# Antibody variants against ribosomal protein bS18

A lone tryptophan near the C-terminus marks this site on small ribosomal subunit protein bS18 from Candidatus Bipolaricaulota. The site also includes a leucine-rich patch and a polar stretch dotted with lysines. The binder is an antibody Fv. All structures and outcomes here come from a prediction model, not from measurement, and real binding may differ.

Target: MGRRRSNRCAACEGEIDLDYKQYNKLKQFTNRSGKILPRRATKLCEKHQRKAAEAIKSARYLGLLPYGDEHGSPWK

Starting Fv: VH: QVQLVQSGAEVKKPGSSVKVSCKASGGSISGYSIHWVRQAPGQGLEWMGIIIPIRGYTYYNQRFKGRVTITADESTSTAYMELSSLRSEDTAVYYCARIDLGKLFGNFFDVWGQGTLVTVSS VL: DIVMTQTPLSLSVTPGQPASISCRSSQSLYIAKGKYSLHWYLQKPGQSPQLLIYEASNRFSGVPDRFSGSGSGTDFTLKISRVEAEDVGVYYCMQNIQIPITFGQGTKLEIK

Co-folded model of the target and the binder:
Amino acid sequence: MGRRRSNRCAACEGEIDLDYKQYNKLKQFTNRSGKILPRRATKLCEKHQRKAAEAIKSARYLGLLPYGDEHGSPWK
Amino acid sequence: QVQLVQSGAEVKKPGSSVKVSCKASGGSISGYSIHWVRQAPGQGLEWMGIIIPIRGYTYYNQRFKGRVTITADESTSTAYMELSSLRSEDTAVYYCARIDLGKLFGNFFDVWGQGTLVTVSS
Amino acid sequence: DIVMTQTPLSLSVTPGQPASISCRSSQSLYIAKGKYSLHWYLQKPGQSPQLLIYEASNRFSGVPDRFSGSGSGTDFTLKISRVEAEDVGVYYCMQNIQIPITFGQGTKLEIK
């Protein structure tokens, strides 16, 4: 609770829609290898953390983002 | 090294359709998204849409209101853009360009086609 | 959609002098790790666009070091330290943080 002001949820503030079409913005919720970051790092509330994970998974399936734990492209 | 080679210039009448091809020479379109960008004479660049061939996913700029269709044939490494119900303001050079989907960063148009002039006149 | 606004739209520069082009986006282009989904292209007369700077500040292979990019958030700048005759053309900034992809209006660079 007290972390909310220092850990403002960008999606609650309307700064991102957590949509696969914003796939490059979703990278802020991934690490260098493309894995989805935990809530402490994303600073998203629980609801929006789940929505971000689903948007990232959709983007991965469509080929807009790489899968986080694979070396090399999933398309090759 | 890969080149995107487009079909030749076309002259069309209003109300007709045009289909421009974009062939990847020296490589494939698998693992890439193919985009179409047009440029009217003396004007800037306008993004038309995307195809991701391995999933068949397409998304079109709403400014074209369903007049654009983008397809791909992986067996020939060729993408196509069809624009229907042509108007004089559709006179432009049409480019294809690709983005490598296998990178977390570095998502930019790394290869452009040479462009295809489409002239729409009465 | 993200609106990209370039200034100036036209620039006339004496050879050997610097040039600066501004690009502003209607939303932040920040990805992660100090990277921005903002790219600069040059379209020389009669040619397809070619990449100059990717992710705001990285020169693409073969691009002279007199070209540099900077900026963050919504405000980005392309600089040419000493303009040469071969730099003539139209410069475009592009965002691809999301689809639809959008470009700035272009800045025509001429030698005076």
């Amino acid at each position: 609770m007290g972390r909310r002001r220092s850990n403002r949820c960008a999606a609650c503030e309307g700064e991102i829609d957590l949509d696969y079409k914003q796939y490059n913005k979703l990278k802020q919720f991934t690490n260098r290898s493309g894995k989805i970051l935990p809530r402490r790092a994303t600073k998203l509330c629980e609801k929006h953390q789940r929505k971000a994970a689903e948007a990232i998974k959709s983007a991965r399936y469509l080929g807009l983002l790489p899968y986080g734990d694979e070396h090399g492209s999933p398309w090759k | 090294q890969v080149q995107l080679v487009q079909s030749g210039a076309e002259v069309k009448k209003p109300g007709s359709s045009v289909k421009v091809s974009c062939k990847a020479s020296g490589g494939s379109i698998s693992g890439y998204s193919i985009h179409w960008v047009r440029q009217a004479p003396g004007q800037g660049l306008e993004w038309m849409g995307i195809i991701i061939p391995i999933r068949g996913y397409t998304y079109y700029n709403q400014r074209f209101k369903g007049r654009v269709t983008i397809t791909a044939d992986e067996s020939t490494s060729t993408a196509y853009m069809e624009l229907s119900s042509l108007r004089s303001e559709d006179t432009a050079v049409y480019y294809c360009a690709r983005i490598d989907l296998g990178k977390l960063f570095g998502n930019f148009f790394d290869v452009w086609g040479q462009g295809t002039l489409v002239t729409v006149s009465s | 959609d993200i609106v990209m606004t370039q200034t100036p739209l036209s620039l006339s520069v004496t050879p050997g002098q610097p040039a600066s082009i501004s690009c502003r986006s209607s939303q932040s282009l920040y990805i992660a790790k100090g990277k921005y989904s903002l790219h600069w292209y040059l379209q020389k007369p009669g040619q397809s666009p070619q990449l100059l700077i990717y992710e705001a500040s990285n020169r693409f292979s073969g691009v002279p070091d007199r070209f540099s990019g900077s900026g963050s958030g919504t405000d980005f700048t392309l600089k040419i330290s000493r303009v040469e005759a071969e730099d003539v053309g139209v410069y475009y900034c592009m965002q691809n943080i999301q689809i639809p992809i959008t470009f700035g209006q272009g800045t025509k660079l001429e030698i005076k």

Binder residues are marked HC (heavy chain) or LC (light chain), and unmarked residues belong to the target. Numbering runs sequentially along each chain. Each variant is compared with the template, the best design so far.

## HC L104->D and LC I97->L

HC L104 in CDR-H3 lies against K27, R32 and P66, and its backbone hydrogen-bonds to K27. LC I97 in CDR-L3 touches N24 and K25 and shares a backbone hydrogen bond with N24. The predicted effect is negative.

The aspartate makes no lasting contact, the leucine gives up N24 for Q22, and other contacts with Y20 and K27 disappear. Despite the nearby positive charges, a short acid may be a poor substitute for nonpolar bulk, though neither swap is tested alone.

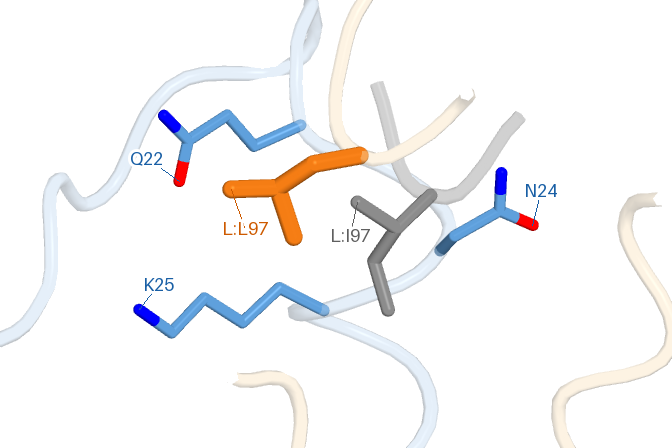
LC I97->L near Q22, N24 and K25, with the old side chain gray, the new one orange and target residues blue. Throughout, dashed lines are the polar contacts of just the one model drawn; the description keeps to bonds found in a majority of the models.

## LC I97->L and LC Q98->E

LC I97 rests on N24 and K25, while LC Q98 hydrogen-bonds to Q22. Predicted affinity is about the same. The glutamate keeps the Q22 bond, and the leucine keeps the packing but loses the backbone bond. A new hydrogen bond from LC N96 to Y23 may compensate.

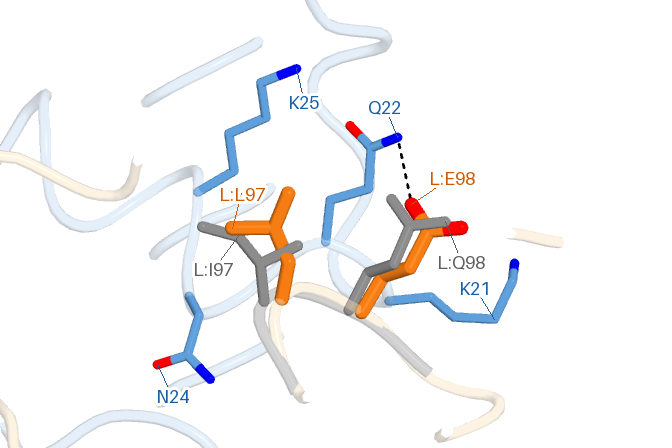
LC I97->L and LC Q98->E beside K21, Q22, N24 and K25.

## LC Q98->R and LC I99->Q

LC Q98 bonds to Q22, and LC I99 lies against K21, pairing with it backbone to backbone. The modelled interface deteriorates, and the Fv has no reliable placement. An arginine near target lysines and the loss of a nonpolar side chain are both plausible causes.

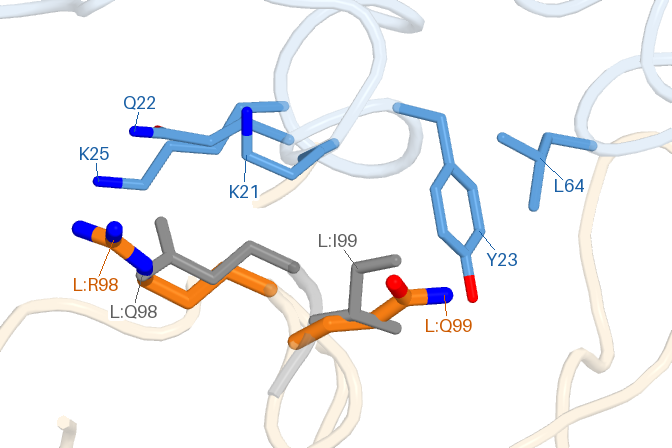
LC Q98->R and LC I99->Q with K21, Q22, Y23 and L64.

## HC Y59->D, LC I31->L and LC Q98->Y

HC Y59 in CDR-H2 touches K21, LC I31 in CDR-L1 touches K27, and LC Q98 bonds to Q22. Predicted affinity is much lower. The complex is too uncertain to show new contacts, but disturbing several supports along the polar stretch at once may be responsible.

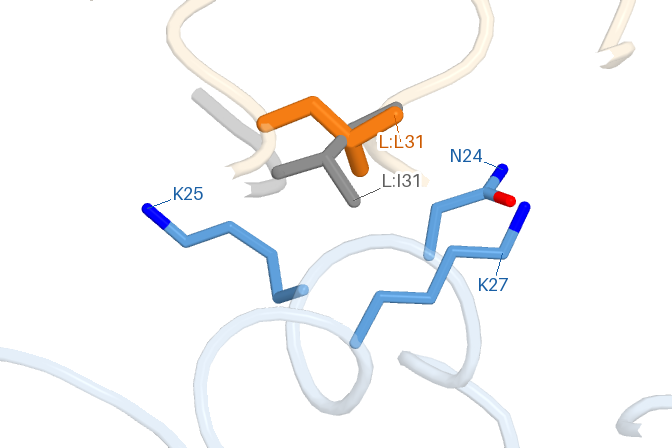
LC I31->L near N24, K25 and K27.

## HC Y57->F and LC Q98->E

HC Y57 in CDR-H2 sits against Y20 and L62 and hydrogen-bonds to Y20. LC Q98 bonds to Q22. The predicted effect is positive, and both swaps enter the template.

The phenylalanine loses the hydrogen bond but reaches L64 as well as Y20 and L62, while the glutamate keeps the Q22 bond. A ring without a hydroxyl may suit the leucine patch better, although the gain belongs to the pair.

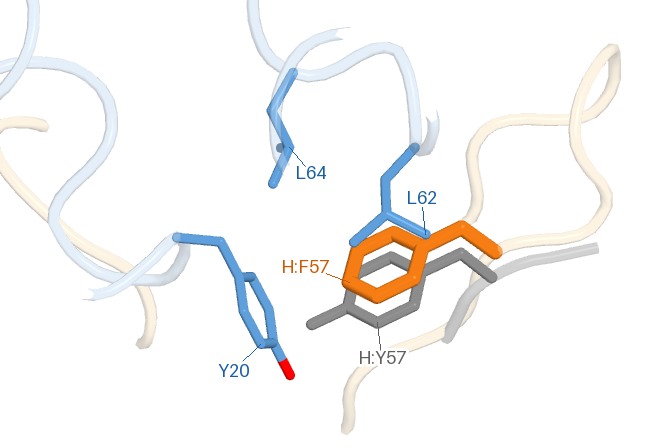
HC Y57->F among Y20, L62 and L64.

## HC D100->P and LC E98->Q

HC D100 in CDR-H3 has no consistent target contact, and LC E98 bonds to Q22. The predicted effect is neutral, so the template stays.

The glutamine keeps that bond, and the proline stays off the target. HC G102 gains a backbone bond to G63, HC L101 settles on G63 and HC I52 meets L62. These gains may be offset by losses between HC N107 and K27, LC A32 and Q28, and HC F57 and L64.

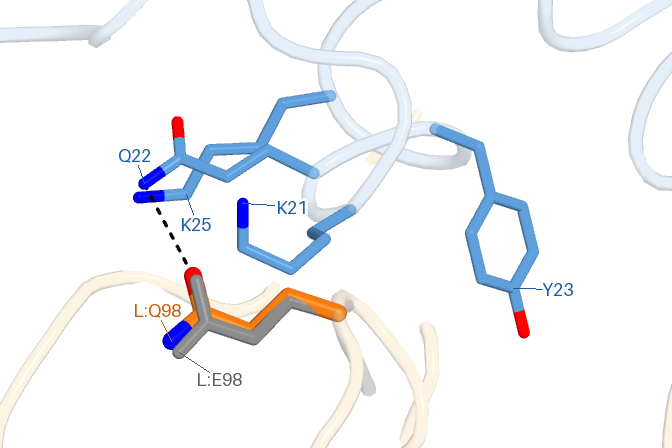
LC E98->Q with K21, Q22, Y23 and K25.

## HC L101->I and LC I97->L

In this template HC L101 only grazes G63, L64, P66 and the tryptophan, W75. LC I97 contacts N24 and K25. The modelled interface holds level. The new isoleucine brushes G63 and P66, and the new leucine retains the packing and the N24 backbone bond, so these isomers probably disturb little.

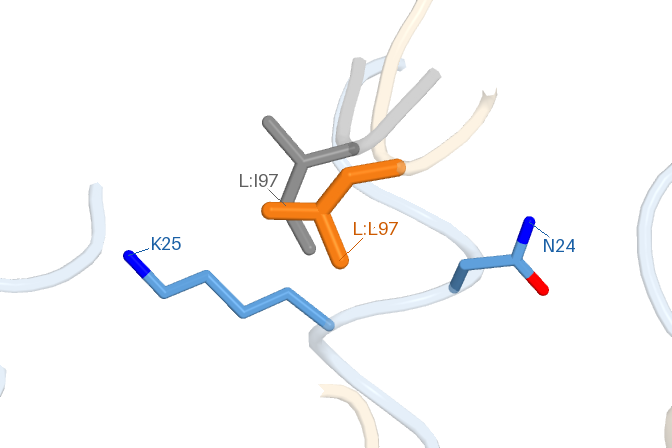
LC I97->L beside N24 and K25.

## HC I50->M and HC F57->L

HC I50 in CDR-H2 just reaches L64, while HC F57 covers Y20, L62 and L64. The predicted effect is strongly negative, with no dependable binding geometry. Leucine may not replace the ring's broad face, or the longer methionine may crowd its neighbours.

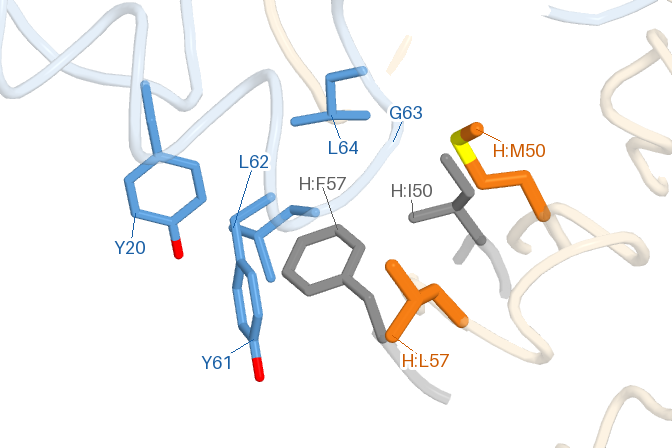
HC F57->L and HC I50->M near Y20, L62 and L64.

## LC E98->Y and LC I99->Y

LC E98 bonds to Q22, and LC I99 pairs with the K21 backbone. With tyrosines at both positions, predicted affinity is far lower. No trustworthy pose emerges, perhaps because bulky rings prevent the close approach that backbone pairing needs.

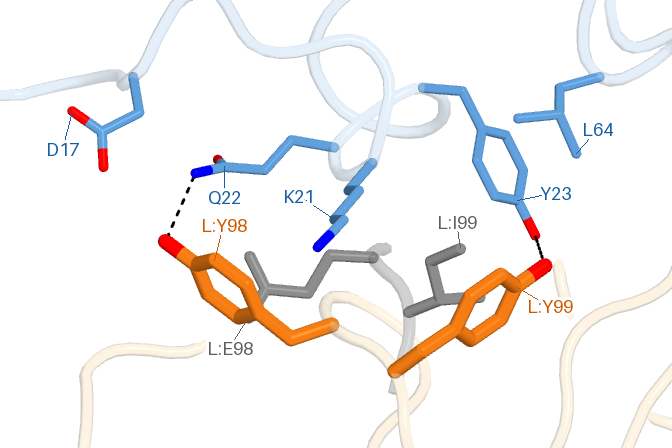
LC E98->Y and LC I99->Y with K21, Q22, Y23 and L64.

## HC F57->S, HC Y59->F and LC E98->D

HC F57 covers Y20, L62 and L64, HC Y59 touches K21, and LC E98 bonds to Q22. The modelled interface deteriorates.

The Fv shifts: the serine skims R60 and G63, HC F59 moves onto L62 and L64, and the aspartate touches K21 instead of Q22. New contacts also form with Y23, L65 and Y67. The shift may reflect one ring filling the place vacated by another.

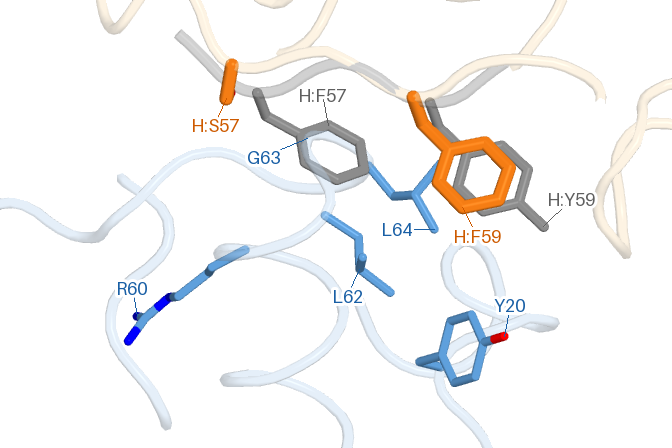
HC F57->S and HC Y59->F near Y20, R60, L62 and L64, with the old binder laid onto the new pose.

## HC F108->Y and LC N96->D

HC F108 in CDR-H3 makes no regular target contact. LC N96 hydrogen-bonds to Y23 and, through its backbone, to N24. Predicted affinity is essentially unchanged.

The aspartate's backbone bonds to Y23 and N24, and its side chain to N24. Contacts with K25, R32 and G34 appear elsewhere. Why these additions bring no gain is unclear.

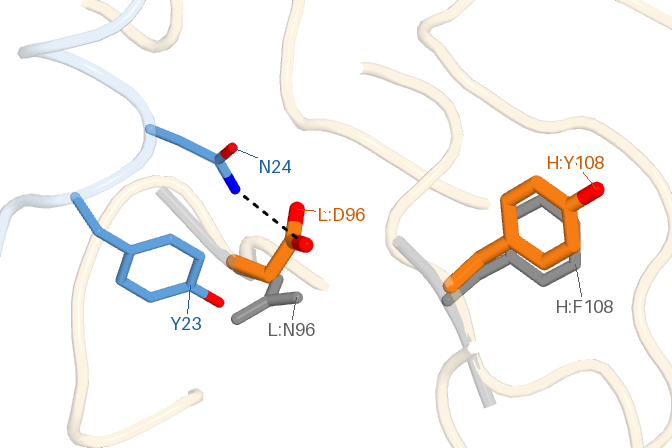
LC N96->D and HC F108->Y with Y23 and N24.

## LC I97->W and LC E98->T

LC I97 lies along N24 and K25, next to the bond between LC E98 and Q22. The modelled interface deteriorates sharply, leaving the Fv's position uncertain. Tryptophan may be too large here, and threonine may be too short to reach Q22.

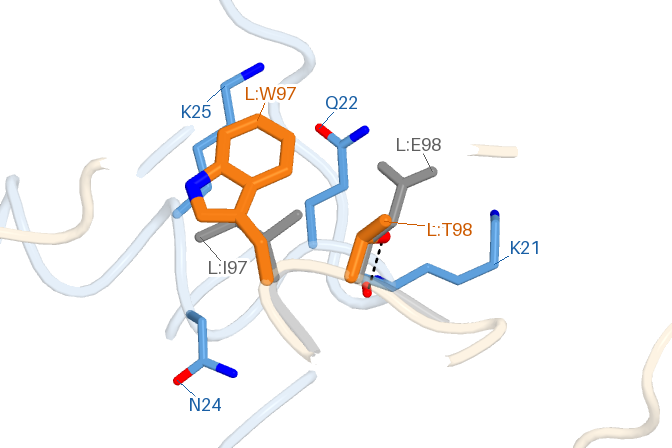
LC I97->W and LC E98->T near K21, Q22, N24 and K25.

## HC R55->M, HC F57->Y and HC Y59->W

HC R55 hydrogen-bonds to the Y61 backbone and touches L62. HC F57 covers Y20 and the leucines, and HC Y59 meets K21. This CDR-H2 combination has a strongly negative predicted effect and no reliable pose.

Tyrosine at HC 57 is accommodated in the starting design. The likelier causes are therefore methionine, whose side chain cannot donate arginine's hydrogen bond, or the bulk of tryptophan.

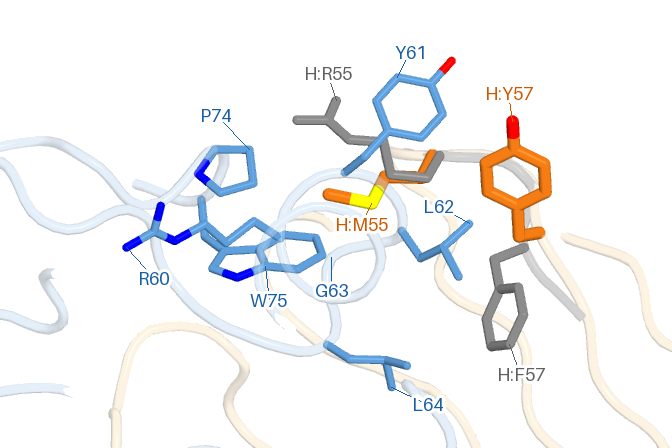
HC R55->M and HC F57->Y near Y61, L62, L64 and W75, with the variant laid onto the earlier design's pose.

## HC G102->E, LC S37->W and LC E98->R

HC G102 lightly touches P66 and W75, LC S37 in CDR-L1 grazes N24, and LC E98 bonds to Q22. Predicted affinity is lower.

The new tryptophan rests on N24 and bonds to its backbone, the glutamate only brushes P66, and LC A32 leaves Q28. The arginine loses the Q22 bond and sits close to K21, where charge repulsion may outweigh the added contact.

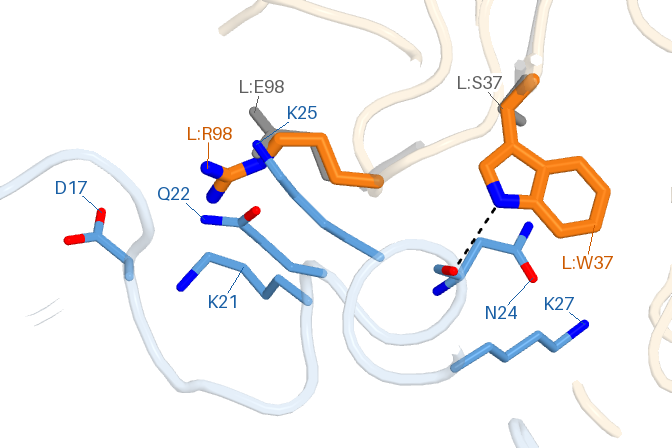
LC E98->R and LC S37->W with K21, Q22, N24 and K27.

## HC Y32->K, HC Y59->E and LC I99->R

HC Y32 in CDR-H1 has no persistent target contact, whereas HC Y59 and LC I99 both lie against K21. The predicted effect is heavily negative, and the contacts cannot be read with confidence. K21 may be better served by packing along its hydrocarbon stem than by charged neighbours, especially an arginine.

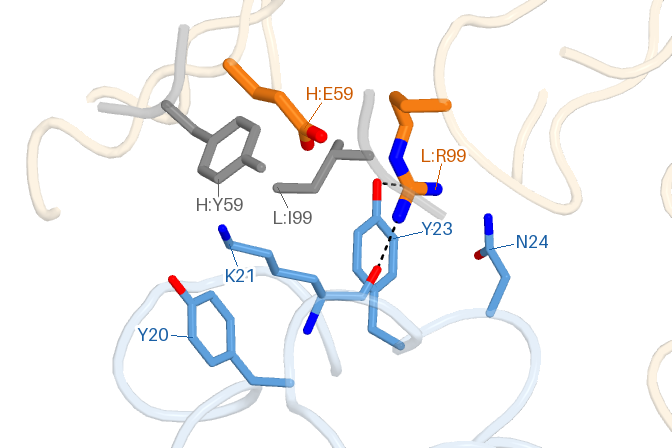
LC I99->R and HC Y59->E near Y20, K21, Y23 and N24.

## HC D100->P, LC E98->Q and LC P100->L

Neither HC D100 nor LC P100 in CDR-L3 steadily touches the target, and LC E98 bonds to Q22. The modelled interface improves greatly, and all three swaps join the template.

The glutamine keeps the Q22 bond, and the other two new residues make no lasting contact. As with HC D100->P and LC E98->Q alone, HC G102 bonds to the G63 backbone, HC L101 meets G63, HC I52 meets L62, and HC F57 leaves L64. This time, however, HC N107 keeps K27 and LC A32 keeps Q28.

Since that pair is neutral, LC P100->L makes the difference in this background. The effect is presumably indirect: replacing proline may let the loops fit the polar stretch and the leucine patch together.

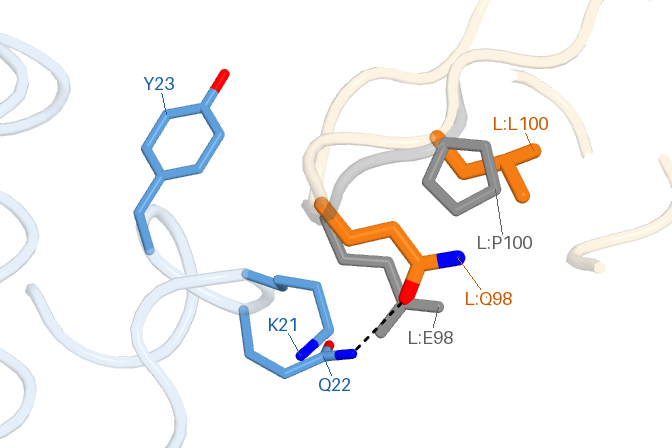
LC E98->Q and LC P100->L beside K21, Q22 and Y23.

## HC F57->V and HC L101->I

HC F57 now rests on Y20 and L62, and HC L101 on G63 and W75. These swaps give lower predicted affinity. The valine keeps only L62 and the isoleucine only G63. LC I99 also loses Y20 and Y23, and LC S37 loses a bond to N24. The beta-branched side chains probably lack the reach to meet the target's aromatic rings.

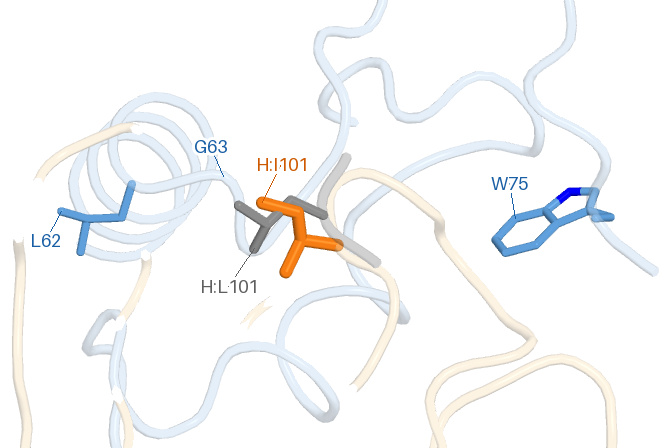
HC L101->I near L62, G63 and W75.

## The design with HC Y57->F, HC D100->P and LC P100->L

The best design overall differs from the start by these three swaps, with LC 98 back at glutamine. Its predicted affinity is much higher, and its interface is modelled confidently.

Final Fv: VH: QVQLVQSGAEVKKPGSSVKVSCKASGGSISGYSIHWVRQAPGQGLEWMGIIIPIRGFTYYNQRFKGRVTITADESTSTAYMELSSLRSEDTAVYYCARIPLGKLFGNFFDVWGQGTLVTVSS VL: DIVMTQTPLSLSVTPGQPASISCRSSQSLYIAKGKYSLHWYLQKPGQSPQLLIYEASNRFSGVPDRFSGSGSGTDFTLKISRVEAEDVGVYYCMQNIQILITFGQGTKLEIK

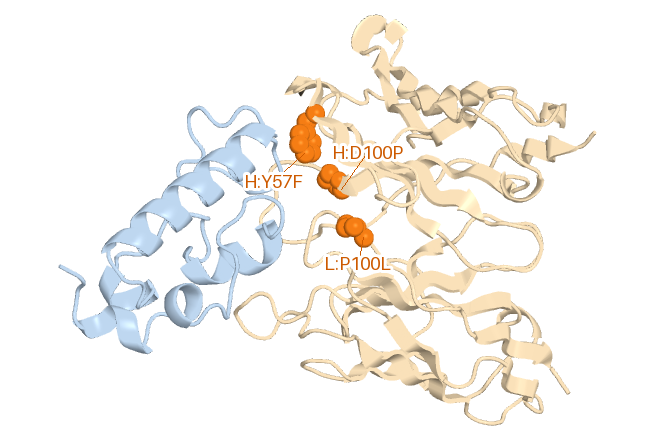
The whole final complex, with the target pale blue, the binder pale orange and side chains that differ from the start as orange spheres.

## What bS18 wants from a binder

Around Y20, L62, L64 and W75, the predictions favor nonpolar cover: a ring at HC 57, phenylalanine in the best design, supported by HC I52, HC I54 and HC L101. HC R55 and HC G102 bond to the target backbone at Y61 and G63.

From K21 to K27, they favor backbone hydrogen bonds and packing against the lysines, with HC Y59 and LC I99 on K21, isoleucine or leucine at LC 97 on K25, and HC L104 on K27. Glutamine or glutamate at LC 98 suits Q22, and HC N107 bonds to K27. Behind the contacts, the predictions favor LC L100 in the company of HC P100.

Most warnings come from combined swaps, so they are tentative for any single position. The predictions disfavor small or aliphatic residues at HC 57, large rings at LC 97 to 99, arginine near K21, and acids in place of HC Y59 or HC L104, even with a target lysine close by.